Editing a nanobody against a Streptomyces peptidoglycan binding-like domain

The surface covered by this nanobody ran from the strands near the target's N-terminus, across several loops, to the side of a neighbouring helix. It mixed exposed backbone and acidic side chains with aromatic and aliphatic ones. The target was a peptidoglycan binding-like domain-containing protein from Streptomyces. All structures and binding effects described here were computed, and nothing was measured.

Target sequence: MNPCDDYAAVETAAGTVWLPVCSGTDTTCELRWEHQGPEHKSPAALALQVSLNQCYNQGLTEDGYFGPVTEAALKRVQAQIGAFVDGVYGPFTRDAMLHAGTWGDERIRYNGPGGT

Starting nanobody: QVQLVESGGGLVQAGGSLRLSCAASGRTSSIVEVGWFRQAPGKERESVAAIYWNSGRTHYADSVKGRFTISRDNSKNTVYLQMNSLKPEDTAVYYCAAIAARGTGFRPGYQYWGQGTQVTVSS

Structure prediction before any mutation:
Amino acid sequence: MNPCDDYAAVETAAGTVWLPVCSGTDTTCELRWEHQGPEHKSPAALALQVSLNQCYNQGLTEDGYFGPVTEAALKRVQAQIGAFVDGVYGPFTRDAMLHAGTWGDERIRYNGPGGT
Amino acid sequence: QVQLVESGGGLVQAGGSLRLSCAASGRTSSIVEVGWFRQAPGKERESVAAIYWNSGRTHYADSVKGRFTISRDNSKNTVYLQMNSLKPEDTAVYYCAAIAARGTGFRPGYQYWGQGTQVTVSS
Repeated sequence: MNPCDDYAAVETAAGTVWLPVCSGTDTTCELRWEHQGPEHKSPAALALQVSLNQCYNQGLTEDGYFGPVTEAALKRVQAQIGAFVDGVYGPFTRDAMLHAGTWGDERIRYNGPGGT
Repeated sequence: QVQLVESGGGLVQAGGSLRLSCAASGRTSSIVEVGWFRQAPGKERESVAAIYWNSGRTHYADSVKGRFTISRDNSKNTVYLQMNSLKPEDTAVYYCAAIAARGTGFRPGYQYWGQGTQVTVSS
């Protein structure tokens, strides 16, 4: 599975959400600590951090660095939402979690490609 | 890539109305959402209203709900903000901004901005 390397605004029936993507607008990708390197920052990791903070109050620094603190926060959220607790953001966790909407403090579920 | 041009600002008496326009050009097929924002002197820019490009679903700030209406003319790539029952506290520079499907900056947010149009509401 390709690593997420960017973010996109994706329209759903409930609103527009910020999602990690690869290859332009493909939401089928993953984020994990090993993909980011010790000093590598990415817009995809930033979008995940924004959603973890806005939707799950994780208190992350929104710096685009997927490091041990971001991984730990993701594991806490995965446990809370009933996803597999591996600290890896992928399509299962993407669909199970709420994401930051583009309007105000909205928290919106993404139901996968072609979803509503 | 996407260019936005606002028009329709001006001076109006309290209780009056104005209609702002935001004309989009360039890669308009990539637009997902258009919003109106405003900034008064000495204050931070704030969201006023937004419209989703395809569905037409709208959002409003509480301070303008019931008085302002955002709408879109799909045939002209133009978004409007109808502002009724204007108050002196609505005085600000109004900006339209767009979100494209693929962002162009490091942080998520509105990536394309117009230059703004002044709205002044006298008491």

Residues are numbered sequentially along each chain, rather than by an antibody scheme. Each round edited the binder and was compared with the best design so far, called the reference. Edits carried forward only when a variant became the new reference.

Round 1. A50P changed a binder CDR2 residue lying against target W103, and F106R replaced a CDR3 ring resting on target S42, P43, L46 and D63. The variant ranked about the same. P50 still met W103, while R106 gave up the ring's contacts and made a backbone hydrogen bond to target Y7. Gains elsewhere, including binder P108 reaching target V50, may have offset the losses.

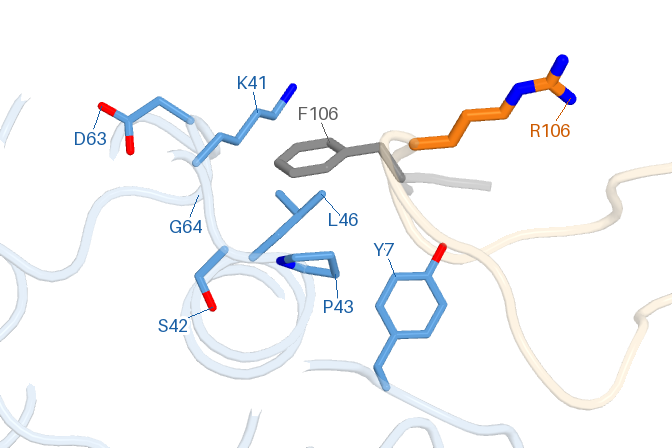
F106R near target Y7, P43 and L46, with the old side chain gray, the new one orange and target residues blue. Only one of the repeated predictions is pictured each time, with dashes for its possible hydrogen bonds; the text counts only contacts that most of the models share.

Round 2. A50K altered the binder's contact with target W103, R57L removed a CDR2 arginine hydrogen-bonded to the backbone of target A14, and P108R replaced a CDR3 proline nestled among target Y7, W18, L46 and A47. This design ranked worse. It could not be placed reliably on the target. Putting positive charges against two nonpolar patches was a plausible cause, though losing R57 could also have mattered.

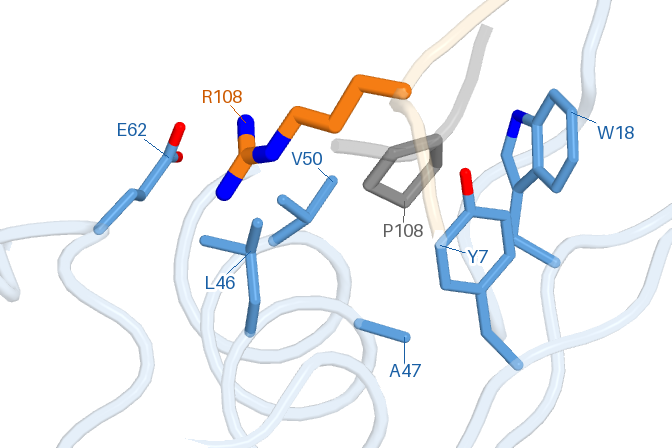
P108R near target Y7, W18 and L46, with the variant laid onto the earlier design's pose.

Round 3. In CDR2, W53R replaced a tryptophan with no lasting target contact, and S55Y replaced a serine hydrogen-bonded to target E11. The pair was predicted to bind more tightly and became the reference. Binder R53 formed a salt bridge with E11, and Y55 lay across target E11, T12 and A13. Both charge pairing and broader coverage probably helped, but their shares could not be separated.

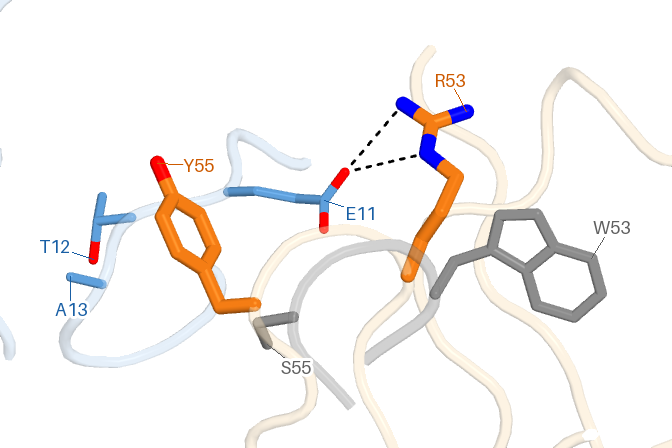
S55Y and W53R beside target E11, T12 and A13.

Round 4. T104S and F106M changed CDR3, where the threonine only grazed target Y7 and the phenylalanine now only grazed Y7 and L46. The result ranked worse. Binder S104 remained marginal, and M106 made just a backbone hydrogen bond to Y7. Binder G105 lost its bond to Y7 and R53 its salt bridge, so the cost may have arisen away from the edited side chains.

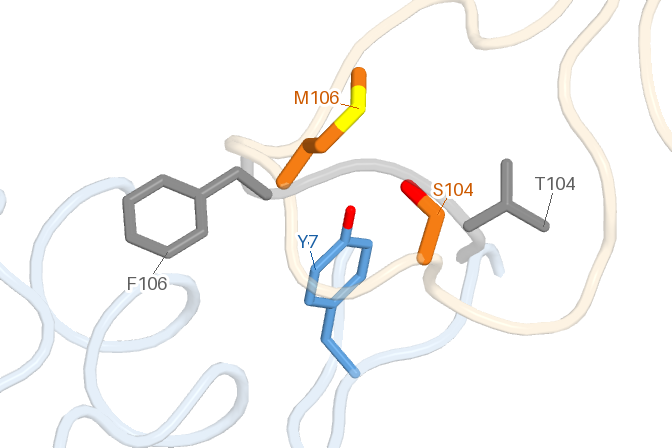
F106M and T104S near target Y7.

Round 5. Y52T removed a CDR2 ring lying on target G15 and T16. With it came F106M, at the light contact with target Y7 and L46, and P108L, among target Y7, W18, L46 and A47. Predicted binding was far tighter, and this became the reference. Binder T52 hydrogen-bonded to target E11, M106 settled on target S42, P43 and L46, and L108 extended the proline's contacts to target V50. Fuller nonpolar packing and the new bond apparently outweighed losing the R53 salt bridge. Since F106M had also appeared in round 4, its value probably depended on its companions.

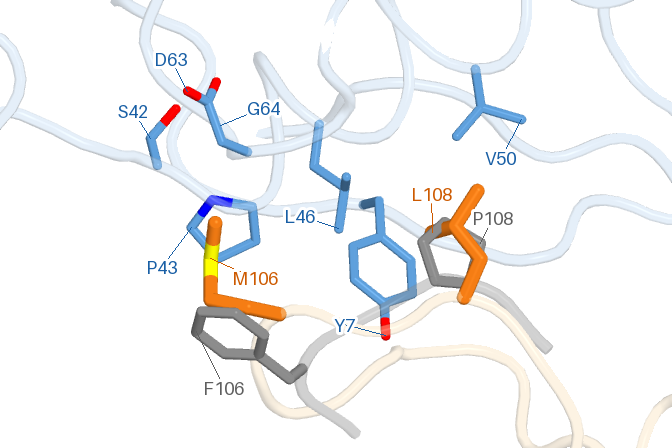
P108L and F106M near target Y7, P43, L46 and V50.

Round 6. Y55F removed the hydroxyl from the binder ring covering target E11 through A13, I99L reshaped a CDR3 contact with target W18 and T102, and G105R replaced a glycine skimming target Y7 and P43. Together they ranked worse. F55 added target T116, L99 added target A9, and the R105 backbone bonded to Y7, while binder L108 lost target A47. These mostly added contacts did not explain the decline.

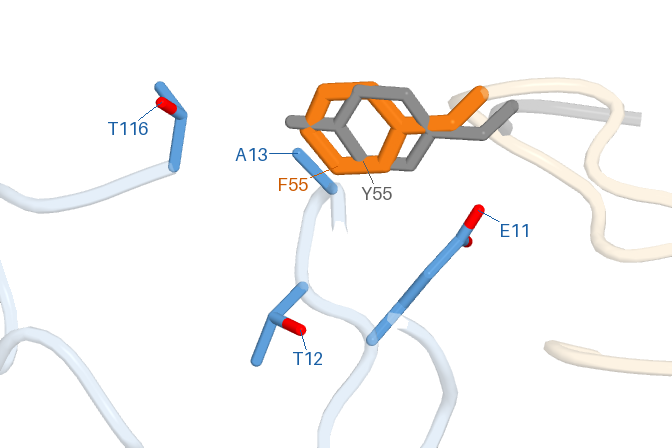
Y55F beside target E11, T12, A13 and T116.

Round 7. N54R replaced a CDR2 asparagine that touched target E11 and hydrogen-bonded to it through both backbone and side chain. A100V enlarged a CDR3 residue at the edge of target A9. The variant ranked better and took over as the reference. Binder R54 kept the backbone bond and the packing, and V100 still only brushed A9. Extra positive charge near the glutamate may have helped, although no salt bridge appeared and neither edit was tried alone.

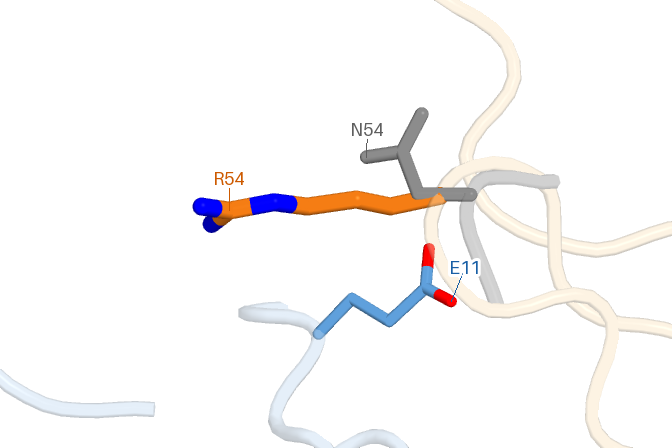
N54R next to target E11.

Round 8. Y55S took the binder's ring off target E11 through A13, and M106F replaced the methionine on target S42, P43 and L46. This design was predicted to bind far more weakly. S55 hydrogen-bonded to E11, but binder R53 and R54 lost their backbone bonds to it. F106 additionally reached target K41 and G64, which suggested that a wider CDR3 footprint could not make up for a loosened CDR2.

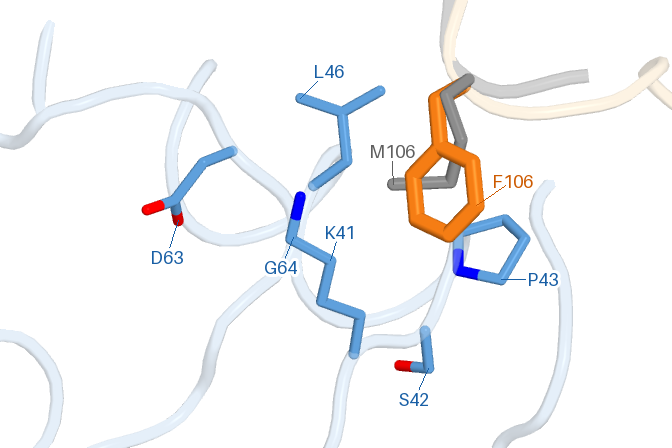
M106F near target K41, S42, P43, L46 and G64.

Round 9. Y55L changed the same binder tyrosine, V100T the valine brushing target A9, and M106F the methionine on target S42, P43 and L46. The combination ranked worse. L55 held target E11 but not T12 or A13, T100 stayed peripheral, and F106 added target K41. Binder R53 again lost its bond to E11. Leucine probably replaced only part of the ring's surface.

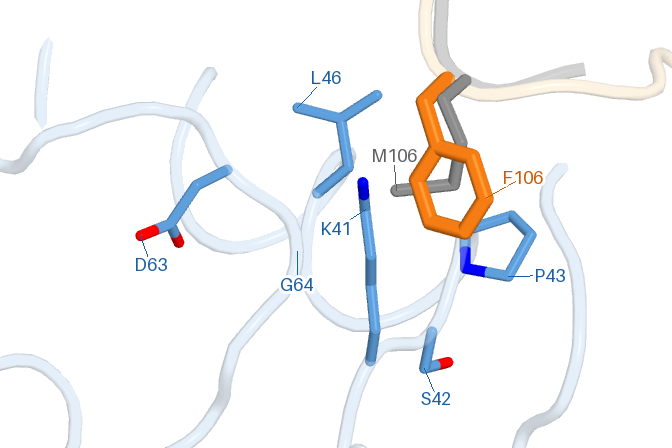
M106F against target K41, S42, P43 and L46.

Round 10. Y55V shortened the binder side chain spanning target E11 through A13, while M106R put a charge where methionine met target S42, P43 and L46. The ranking was far worse. V55 retained only E11, R106 scarcely reached L46, and binder R53 and T104 lost backbone bonds. Both ends of the interface seemed to suffer, though arginine at 106 had been tolerated in round 1, when it replaced phenylalanine.

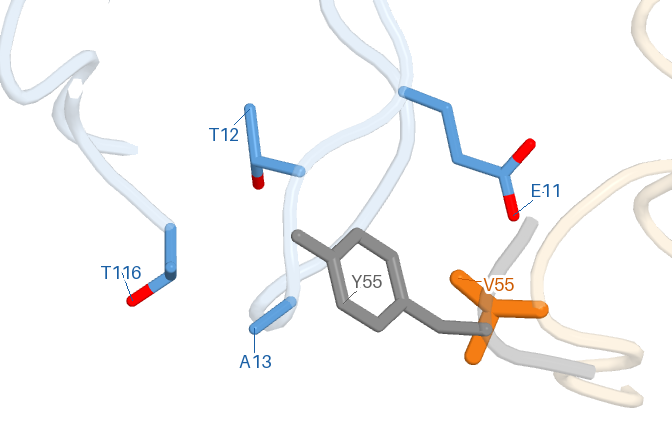
Y55V beside target E11, T12 and A13.

Round 11. V32N changed a CDR1 valine lightly touching target A9, E11 and T16. R57F replaced the binder arginine that rested on target A14 and hydrogen-bonded to the backbone of A13 and A14. The variant ranked far worse, and no dependable pose emerged. Phenylalanine cannot donate those bonds, which offered one explanation, but V32N might have disturbed its own loop.

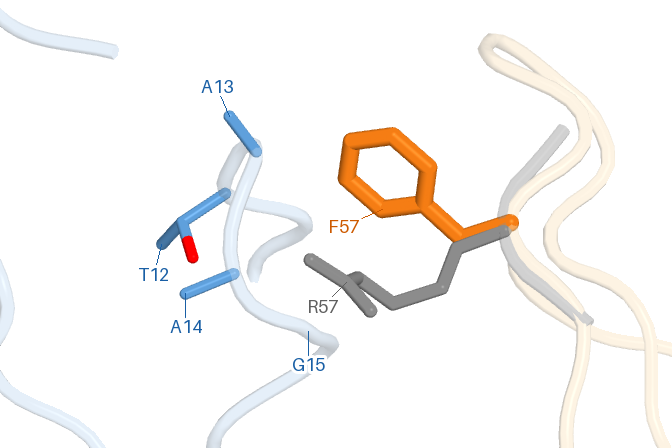
R57F near target A13, A14 and G15, with the variant laid onto the earlier design's pose.

Round 12. T52S trimmed the binder threonine that touched and hydrogen-bonded to target E11, and Y55S removed the ring over E11 through A13. Predicted binding was weaker. S52 made only glancing contact with E11 and target T16, while S55 offered a hydrogen bond without packing. Binder R53 and R54 also lost contacts with E11. Hydroxyl groups alone seemed insufficient without the bulk around them.

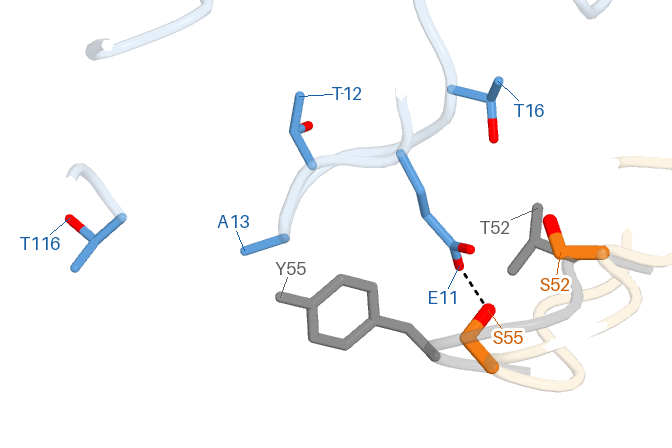
Y55S and T52S near target E11, T12, A13 and T16.

Round 13. T104W enlarged a CDR3 residue whose backbone bonded to target Y7, and Q111I replaced a CDR3 glutamine on the fringe of target Y7 and W18. These edits ranked worse. W104 kept the backbone bond but gained no packing, I111 had no persistent contact, and binder H59 picked up a bond to target E106. The added hydrophobic surface may simply have been left exposed.

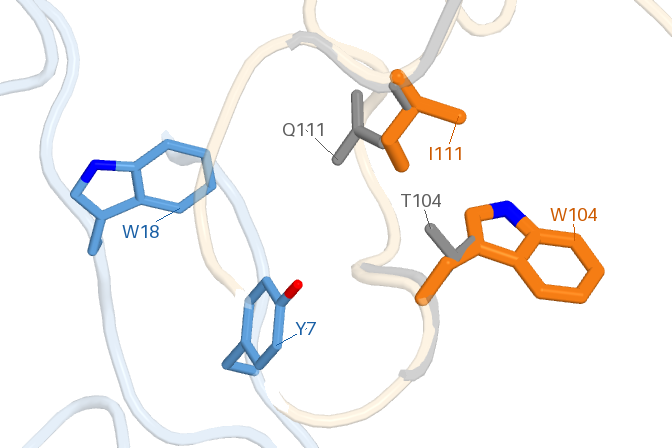
T104W and Q111I near target Y7 and W18.

Round 14. Y55E put an acid in place of the binder ring on target E11 through A13, and V100N changed the valine bordering target A9. The design was predicted to bind far more weakly. E55 touched only E11, N100 remained marginal, and binder R53 lost its backbone bond. Repulsion between the two glutamates probably compounded the loss of coverage.

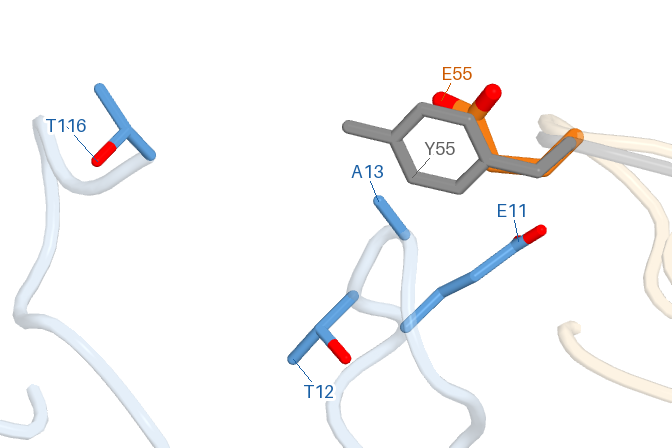
Y55E beside target E11, T12 and A13.

Round 15. Y55S and M106F again altered the binder's contacts with target E11 through A13 and with S42, P43 and L46. They were joined by A101I, at a CDR3 residue paired backbone to backbone with target A9. This variant ranked far worse. I101 preserved the pairing and reached target T25, and F106 added target K41. As in round 8, however, S55 lacked the ring's packing and binder R53 and R54 lost their bonds to E11, the likeliest source of the drop.

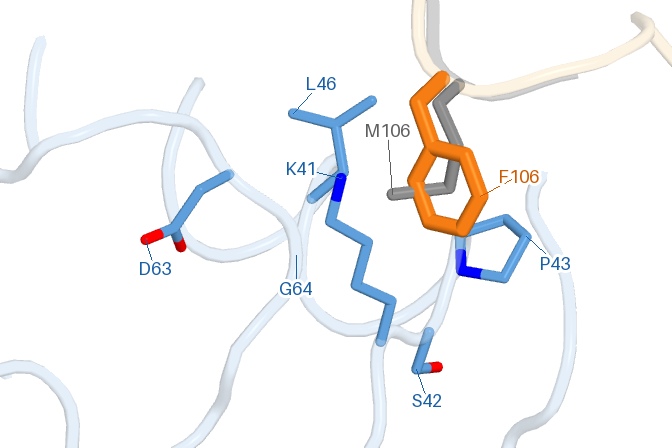
M106F beside target K41, S42, P43 and L46.

Round 16. Y55G deleted the binder side chain over target E11 through A13, and L108I rearranged the one among target Y7, W18, A47 and V50. The pair ranked far worse. G55 kept just its backbone bond to E11, while I108 traded V50 for target L46. Because isoleucine still occupied the patch, the missing tyrosine was the more probable cause.

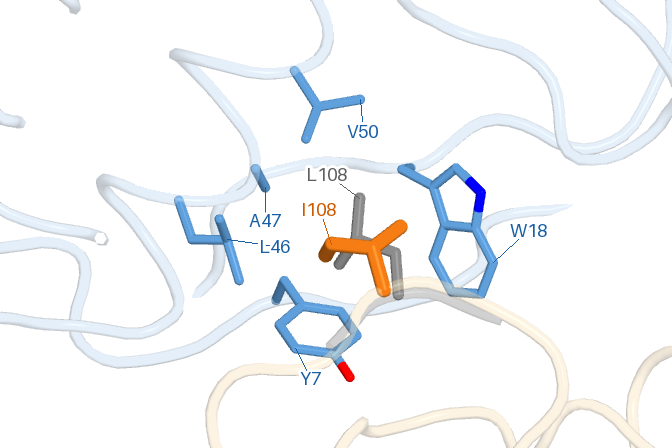
L108I among target Y7, W18, L46, A47 and V50.

Round 17. G56E changed a CDR2 glycine close to target E11, R107M a CDR3 residue whose backbone bonded to target Y7, and L108A the leucine on target Y7, W18, A47 and V50. Binding was predicted to be far weaker. M107 kept the backbone bond and E56 barely met E11, but A108 only skimmed Y7 and W18. An underfilled hydrophobic patch was a likely cost, perhaps worsened by more negative charge near E11.

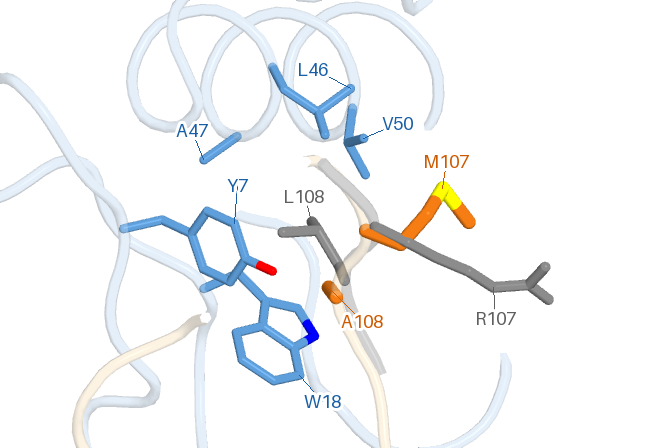
L108A and R107M near target Y7, W18, A47 and V50.

Round 18. A50G removed the binder methyl against target W103, and L108G removed the leucine on target Y7, W18, A47 and V50. The outcome was a far worse ranking. G50 hardly touched W103, G108 had no stable contact, and binder M106 slipped off target S42 and P43. A new salt bridge from binder R57 to target E106 apparently could not repay the lost nonpolar packing.

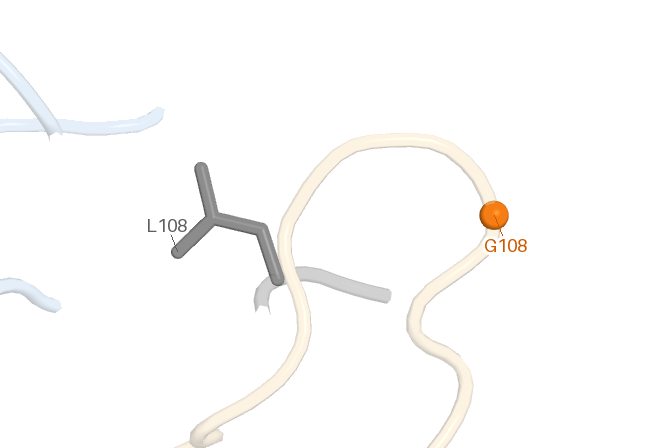
L108G, with the old binder laid onto the new pose and no target residue close enough to be drawn.

Round 19. E33G removed a CDR1 glutamate hydrogen-bonded to target T16 and T102, and G103V replaced a CDR3 glycine paired with the backbone of target Y7. The variant ranked far worse. G33 lost both threonines, and V103 leaned on Y7 without the backbone pairing. Binder T104 lost its bond to Y7 too, suggesting that valine had crowded the loop, though either edit could have dominated.

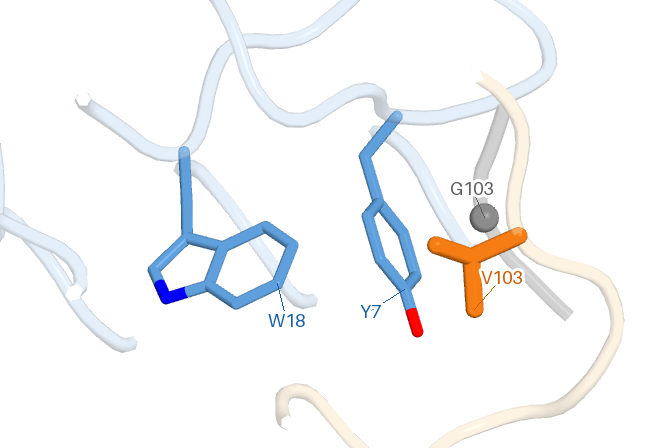
G103V near target Y7 and W18.

The best design overall came from round 7. It carried Y52T, W53R, N54R, S55Y, A100V, F106M and P108L, ranked far better than the start, and had a confidently predicted interface.

Final nanobody: QVQLVESGGGLVQAGGSLRLSCAASGRTSSIVEVGWFRQAPGKERESVAAITRRYGRTHYADSVKGRFTISRDNSKNTVYLQMNSLKPEDTAVYYCAAIVARGTGMRLGYQYWGQGTQVTVSS

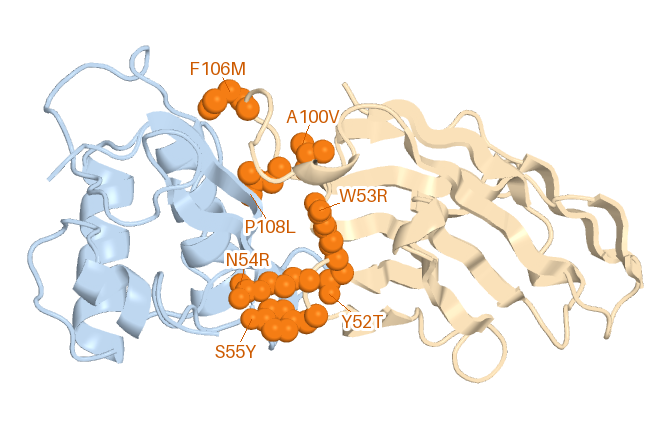
The final complex, with the target pale blue, the binder pale orange and side chains that differ from the start as orange spheres.

Since edits always came in groups, the lessons for single positions were inferences. Around target E11, the predictions favored a small hydrogen-bonding threonine at binder 52, arginines at 53 and 54, and a tyrosine at 55 broad enough to cover target T12 and A13. On the hydrophobic patch of target Y7, W18, A47 and V50, they favored leucine at binder 108, with methionine at 106 against target P43 and L46.

The favored design also retained binder A50 on target W103, I99 on target W18, the hydrogen bonds of binder E33 and R57, and CDR3 backbone bonds to target Y7 and A9, including that of binder G103. The predictions argued against small or acidic residues at binder 55, tiny or charged ones at 108, and bulk that cost backbone hydrogen bonds or found nothing to rest against.